A helical minibinder on a nonpolar helix face of a DUF4224 domain-containing protein

The target here is a DUF4224 domain-containing protein from the Brucella/Ochrobactrum group. The site poses a mixed chemical problem. One face of a target helix offers nonpolar side chains, a flexible-looking loop lies beside it, and charged residues line the edge. A binder has to cover the greasy part with side chains that fit, while answering the charges around it. The structures and the outcomes below are both computed, and no binding has been tested in the laboratory.

Target sequence: MNSAPQPALIDPRELTPTERKLLREVATYKFYRRRNGWAIPGQGSKVSLRSVDNLSRKHLISDRSECLRLTGVGQMVLAVMQERERAKTERKAAQ

Starting binder, 65 residues: SYRAEVQALYNSYFDGGDGQFRDARFRRVARRKVAELLRALEQAGQSEENRELIAALRLLARQLA

Backbone model:
Amino acid sequence: MNSAPQPALIDPRELTPTERKLLREVATYKFYRRRNGWAIPGQGSKVSLRSVDNLSRKHLISDRSECLRLTGVGQMVLAVMQERERAKTERKAAQ
Amino acid sequence: SYRAEVQALYNSYFDGGDGQFRDARFRRVARRKVAELLRALEQAGQSEENRELIAALRLLARQLA
């Protein structure tokens, strides 16, 4: 067994609410590097380095460039999260 | 496993760029692989994991269209 390691597979239900929220925000906004964390241009809101590091350790985002980005695993997890919510909403609407 | 194949497909598509689309040949190959995985998962039975993977593949297909 000499395969290169793969990032762990993540079930979105294993993420905390804070982690899920941050994942959505990274997909929605461009967060640029600041001295004490990451922030959206023109907004005062910041995301702490600790929060970013938590998701980076799970391989869901990358903090290696000037902007935060979803990894492939992060995008996959986000897609599952969003599709499950959409399907749940559609089932309730189609009673 | 199917989860590993879906993850590899996402990694090939997204980790290679910041939203820049690959050329049409790469997109066509990716679309074909997505369709193959969808067919296989739909025939593999109804589990929560399979539903999650199908959802991920459907969303990726929309981005590749």

The starting binder is the first reference. In its model, helix 1 lies over the target's loop residues P7 and L9 and its helix residues G72, V73, Q75 and M76. Binder residues V6, Q7, Y10 and F14 supply most of that contact, with R3 and D15 toward the ends. Helix 3 adds L59 against target A79, A55 against target E83, and two acids, E48 and E52, which form salt bridges with target arginines.

Variant 1. Q7R with R62N on the target: a probable impairment, and a large one. The reference stays. In it, Q7 on helix 1 hydrogen-bonds to the backbone of target P7 and packs against L9, V73 and M76, while R62 on helix 3 has no lasting contact. The variant yields no trustworthy placement for either new residue. Possibly a full charge suits this largely nonpolar pocket less well than a neutral amide, though the two swaps are not separated.

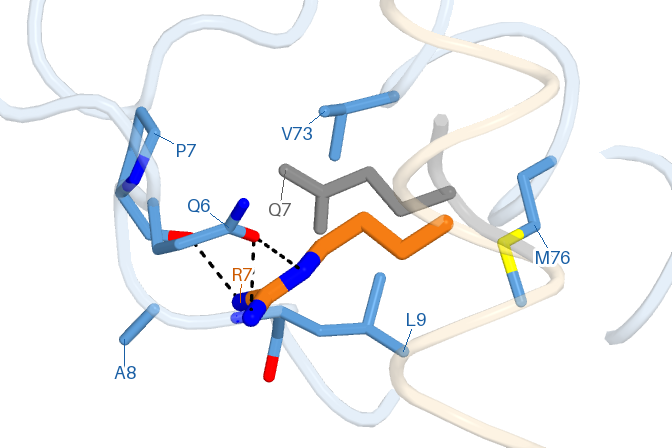
Close-up of Q7R, with the old side chain gray, the new one orange and target residues including P7, L9, V73 and M76 blue. The close-ups each come from a single predicted structure, whose polar contacts are dashed; the description keeps to bonds found in a majority of the models.

Variant 2. Seemingly, the Y10M variant's predicted affinity for the target is lower than the reference's, by a plain margin. The swap is not kept. Y10 sits mid-helix 1 and packs on target G72, Q75 and M76. Methionine is also large and mostly nonpolar, yet its position cannot be modelled with confidence, so the contacts do not explain the loss.

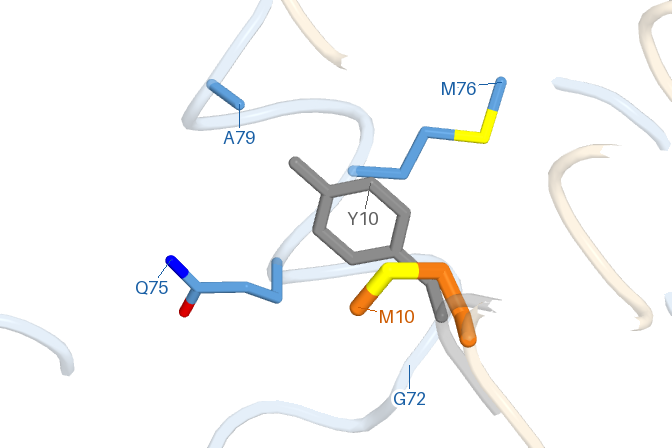
Close-up of Y10M, laid onto the earlier design's pose, with target residues G72, Q75, M76 and A79.

Variant 3. All told, the variant carrying Q7E and L59I is predicted to bind the target more weakly, again by a plain margin. The reference is unchanged. Q7 contacts the target's loop and helix as before, and L59 on helix 3 packs on target A79. Neither replacement is placed reliably. A negative charge at position 7 may be poorly suited to its nonpolar neighbors, but L59I could share the blame.

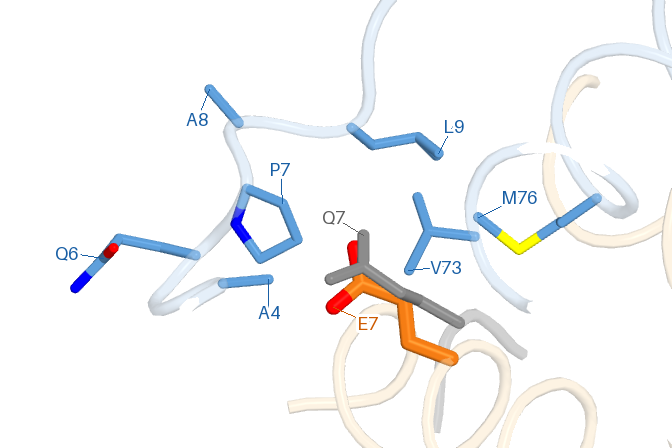
Close-up of Q7E, with target residues including P7, L9, V73 and M76.

Variant 4. It is the variant with Y10Q and E48K whose binding is assessed here, and that binding is predicted to be far weaker than the reference's. Both swaps are dropped. Y10 packs on target G72, Q75 and M76; E48 on helix 3 forms salt bridges with target R13 and R84. The new side chains have no dependable modelled position. Lysine reverses the charge facing two arginines, a likely source of repulsion, while glutamine brings polarity to a packing position. The pair leaves their shares unknown.

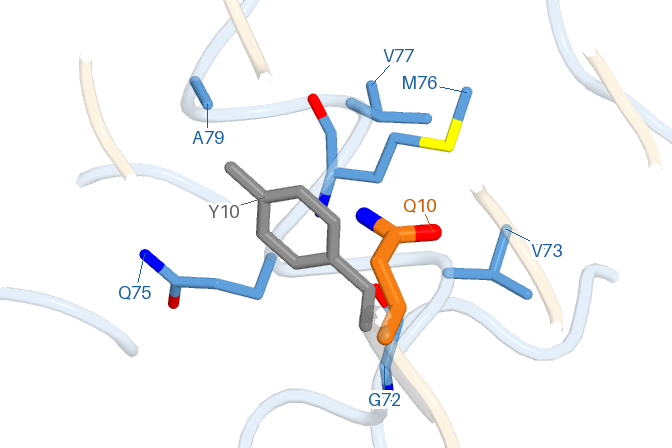
Close-up of Y10Q, laid onto the earlier design's pose, with target residues including G72, Q75 and M76.

Variant 5. Y10F with E52A on the target: a probable impairment of plain size. The reference holds. Phenylalanine keeps the aromatic ring of Y10 but not its hydroxyl. E52, on helix 3, packs on target V80 and R84 and forms a salt bridge with R84, which alanine cannot do. That lost charge pairing may contribute, but the variant's pose is too uncertain to compare contacts, and Y10F is not tested apart from it.

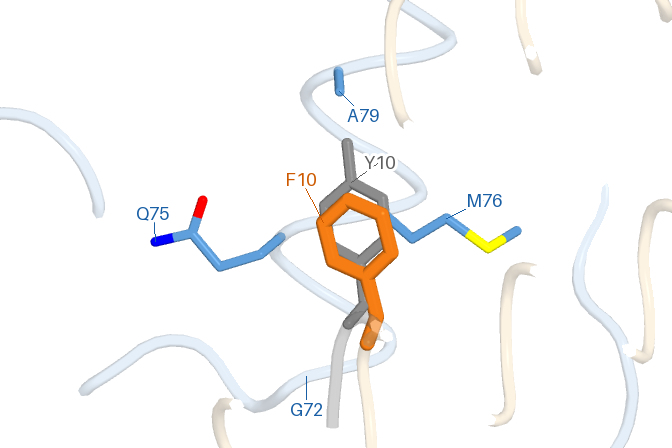
Close-up of Y10F, with target residues G72, Q75, M76 and A79.

Variant 6. Seemingly, the predicted affinity of the variant with D15E and R39K is about the same as the reference's. Neither swap is carried forward. D15, on helix 1, packs on target T71 and hydrogen-bonds to the backbone of G72; the longer glutamate keeps the charge but loses steady contact. R39 on helix 2 touches nothing lasting before or after the swap to lysine. Elsewhere, E48 loses its salt bridge with target R84, while R3 gains a hydrogen bond to the backbone of target I10 and E52 packs on E83. These gains may offset the losses.

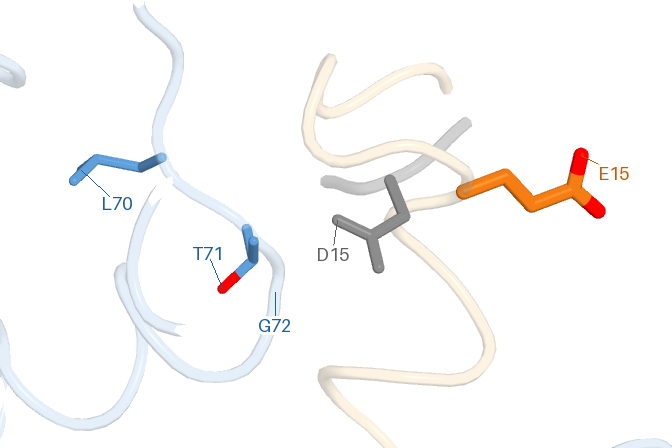
Close-up of D15E, with target residues L70, T71 and G72.

Variant 7. All told, the variant with L53F and A56H is predicted to bind the target much more weakly. The reference remains. Both positions lie on helix 3, where L53 only grazes target M76 and A56 lightly meets M76 and A79. The model gives no secure position for either replacement. Both new side chains are bulkier, so crowding is a plausible cause, with no way to divide it between them.

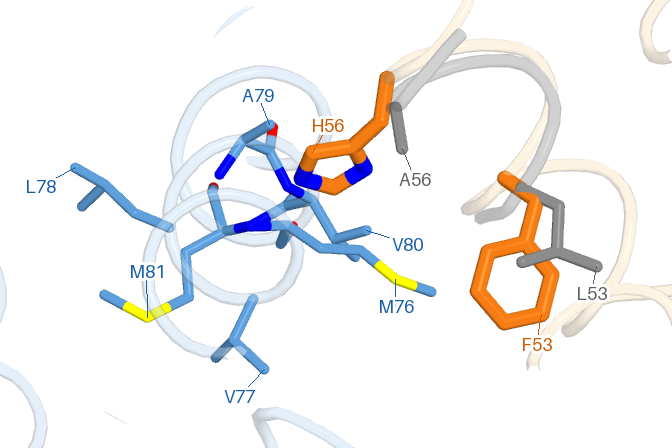
Close-up of A56H and L53F, laid onto the earlier design's pose, with target residues including M76, A79 and V80.

Variant 8. It is the V6I variant whose binding is assessed here, and that binding is predicted to be far weaker than the reference's. Valine stays. V6, on helix 1, packs on target M76. Isoleucine is just as nonpolar but slightly larger, so the fit there may be tight. The variant's pose is too unsure to show this directly.

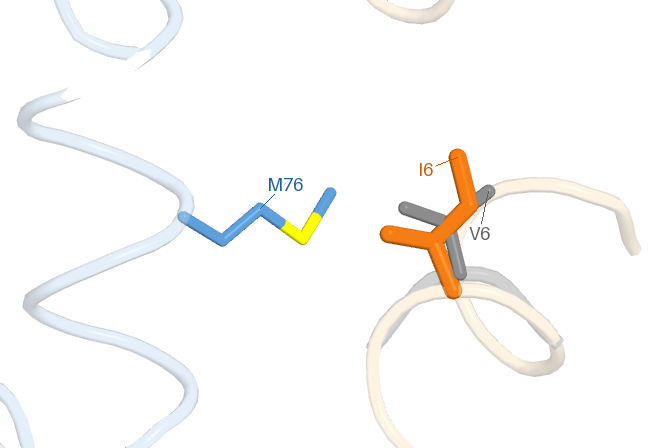
Close-up of V6I, laid onto the earlier design's pose, with target residue M76.

Variant 9. L59F on the target: a probable impairment, plain in size. The swap is set aside. L59 packs on target A79 from helix 3. Phenylalanine is nonpolar too, but bulkier, and perhaps too large beside this small alanine. Its modelled placement is not reliable enough to settle the matter.

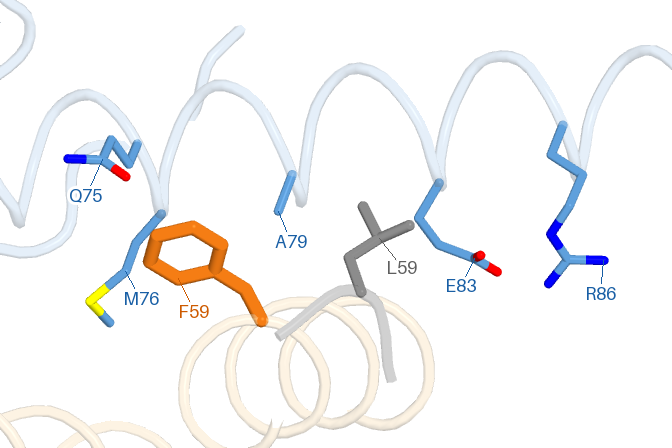
Close-up of L59F, with target residues including Q75, M76, A79 and E83.

Variant 10. Seemingly, the predicted affinity of the variant with A8S and L53M is higher than the reference's, by a plain margin. Both swaps are carried forward. On helix 1, A8 has no steady contact, and S8 only brushes target Q6. On helix 3, the light touch of L53 on target M76 becomes firm packing by M53. Q7 also gains a hydrogen bond to the backbone of target A8, while E48 loses its salt bridge with R84. The nonpolar M53 contact is a likely contributor, but the swaps arrive together.

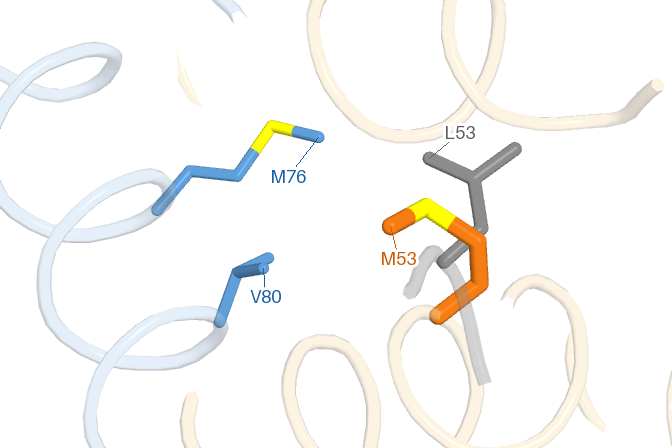
Close-up of L53M, with target residues M76 and V80.

Variant 11. All told, the N11V variant is predicted to bind the target much more strongly. Valine joins the reference. N11, on helix 1, lightly touches target P7 and V73; V11 lightly touches G72 and V73. D15 now packs on target T71 and hydrogen-bonds to the backbone of G72, though Q7 loses its hydrogen bond to the backbone of A8. Replacing a polar amide with a nonpolar side chain may suit the neighborhood of V73, but such slight contacts do not fully account for a large gain.

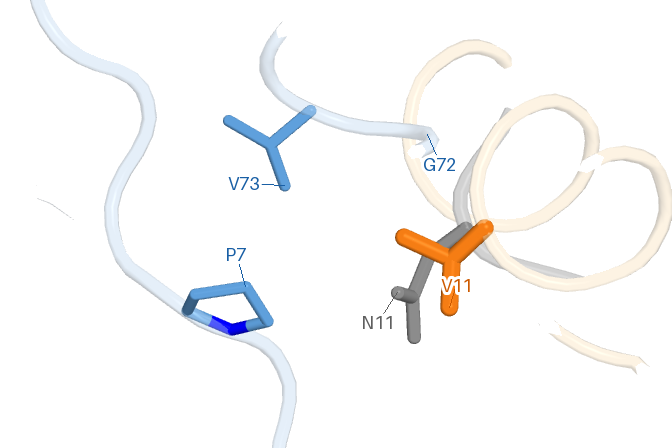
Close-up of N11V, with target residues P7, G72 and V73.

Variant 12. It is the variant with R3M and V6I whose binding is assessed here, and that binding is predicted to be far weaker than the reference's. Neither swap is kept. R3 packs on target L9 near the start of helix 1, and V6 packs on M76. The new residues cannot be placed with confidence. V6I alone also gives a large predicted loss in variant 8, so the extra bulk at position 6 is a reasonable suspect here.

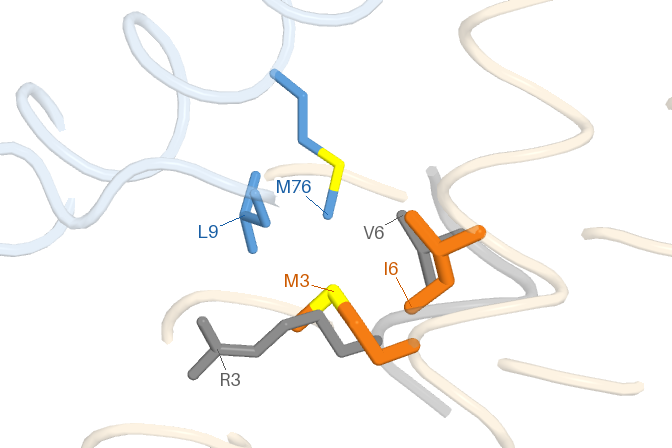
Close-up of R3M and V6I, laid onto the earlier design's pose, with target residues L9 and M76.

Variant 13. R3M with E52D on the target: a probable wash. The reference stands. M3 packs on target M76 where R3 packs on L9. E52 packs on V80 and pairs with R84; D52 instead forms a salt bridge with R69, packs on G72 and hydrogen-bonds to Q75. The whole pose differs, so these are not like-for-like exchanges. Keeping an acid that can still find an arginine may help hold the prediction level.

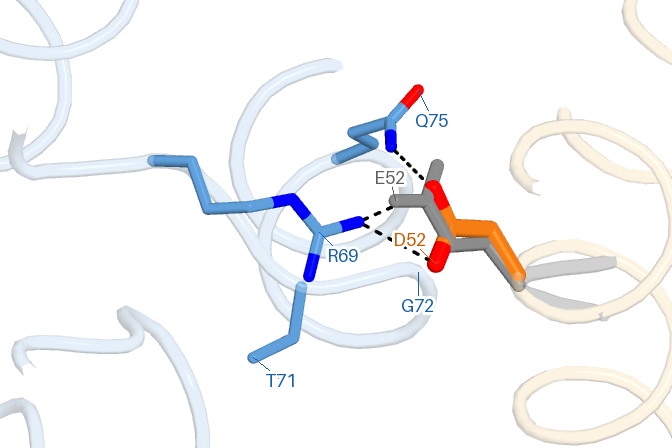
Close-up of E52D, with the old binder laid onto the new pose and target residues R69, T71, G72 and Q75.

Variant 14. Seemingly, the predicted affinity of the variant with F14L and R51H is much lower than the reference's. Both swaps are dropped. F14, on helix 1, packs on target G72 and Q75, whereas L14 packs on D11 and V80 in a different pose. R51 on helix 3 grazes target E83, and H51 has no lasting contact. Loss of the aromatic ring may loosen the original arrangement, though R51H is not ruled out.

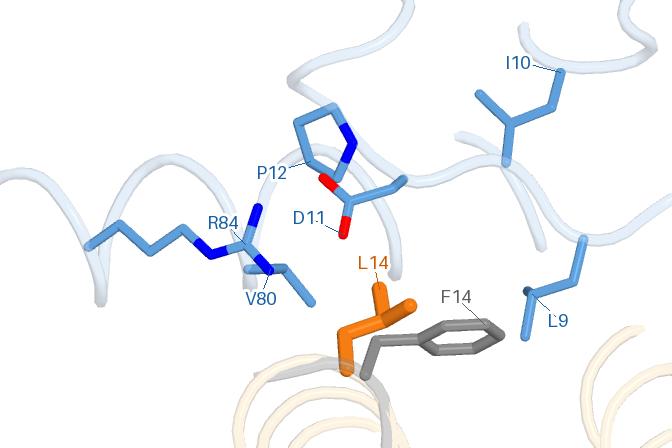
Close-up of F14L, with the old binder laid onto the new pose and target residues including D11, V80 and R84.

Variant 15. All told, the Y10Q variant is predicted to bind the target much more weakly. Tyrosine stays. It packs on target G72, Q75 and M76, and glutamine has no trustworthy modelled position in its place. Tested alone this time, the swap suggests that a polar amide is a poor substitute beside M76.

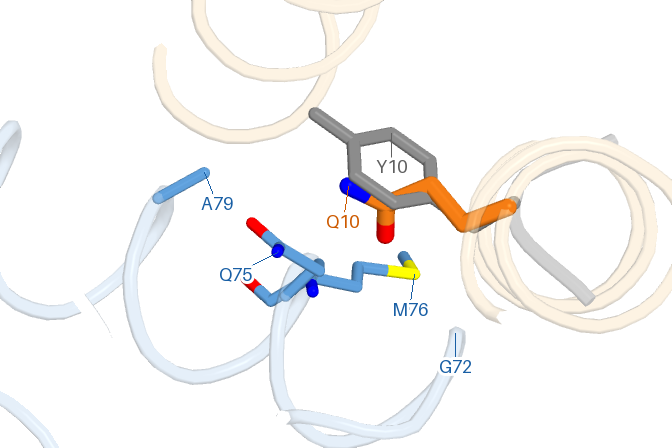
Close-up of Y10Q, laid onto the earlier design's pose, with target residues G72, Q75, M76 and A79.

Variant 16. It is the E48M variant whose binding is assessed here, and that binding is predicted to be about on par with the reference's. The swap is not adopted. E48 forms a salt bridge with target R13; M48 packs on E83 and A87 instead. R51 also packs on both and forms a salt bridge with E83. The new packing and charge pairing may make up for the one that is lost.

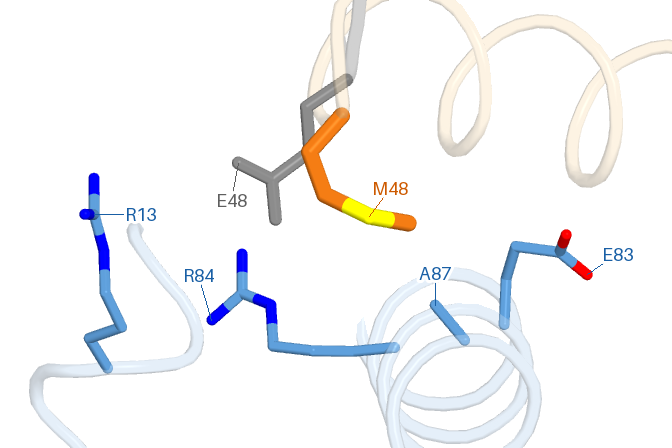
Close-up of E48M, with target residues R13, E83, R84 and A87.

Variant 17. Y10M with L59V on the target: a probable improvement of plain size. Both swaps enter the reference. M10 packs on the same target residues as Y10, namely G72, Q75 and M76. V59 only skims Q75 and A79, where L59 packs on A79. R3 exchanges its packing on L9 for a hydrogen bond to the backbone of P7, F14 gains a hydrogen bond from its own backbone to R69, and A56 packs on M76. These gains may help, but why Y10M loses alone in the starting binder and appears in a winning pair here remains unexplained.

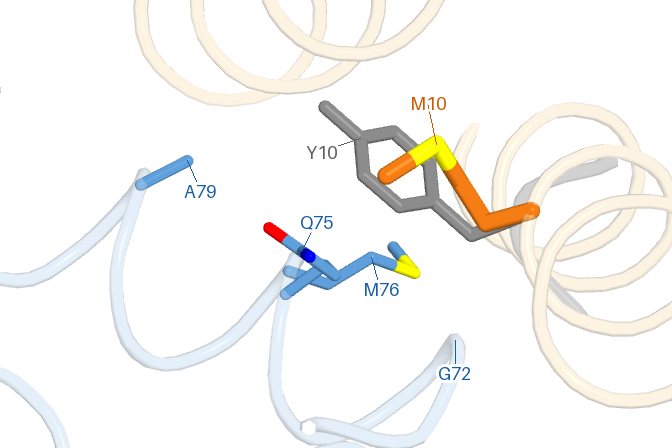
Close-up of Y10M, with target residues G72, Q75, M76 and A79.

Variant 17 is the best design overall, predicted to bind far more strongly than the starting binder. It carries A8S, N11V, Y10M, L53M and L59V.

Final sequence: SYRAEVQSLMVSYFDGGDGQFRDARFRRVARRKVAELLRALEQAGQSEENREMIAALRVLARQLA

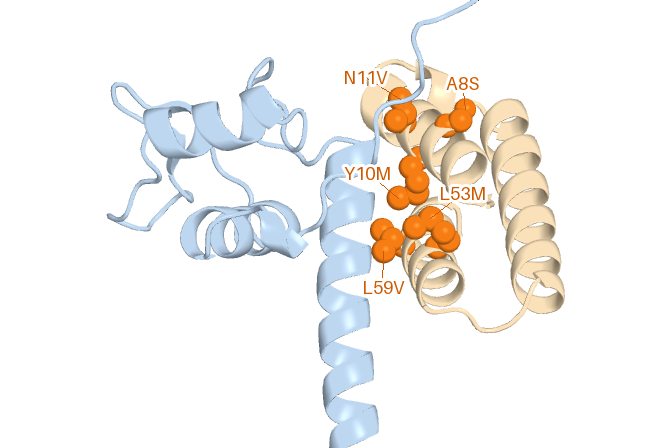
The whole final complex, with the target pale blue, the binder pale orange and the side chains that differ from the start shown as orange spheres.

What this target wants, as far as the predictions favor anything, is a close nonpolar cover over M76 with charge kept to the edge. Binder position 6 favors valine; isoleucine loses heavily alone and in a pair. Position 7 favors neutral glutamine, since both charged replacements lose, though each has a partner swap. Position 10 favors a large, mostly nonpolar side chain: glutamine fails twice, while methionine's value seems to depend on the rest of the design. Position 11 favors valine over asparagine. Position 14 is best left as phenylalanine, with some doubt because leucine is tried only alongside R51H.

On helix 3, methionine at position 53 looks favorable against M76, while added bulk at 53 and 56 together does not. Position 59 seems to want a modest nonpolar side chain; phenylalanine loses alone, and valine appears only within a winning pair. An acid at position 52 suits the nearby arginines, and aspartate is tolerated in a shifted pose. Position 48 accepts glutamate or methionine, while lysine is suspect. At position 15, aspartate reaches T71 and G72, yet glutamate, tried with R39K, costs little. The main things to avoid are polar or charged groups in the M76 contact, extra bulk where the fit is close, and positive charge facing R13 and R84.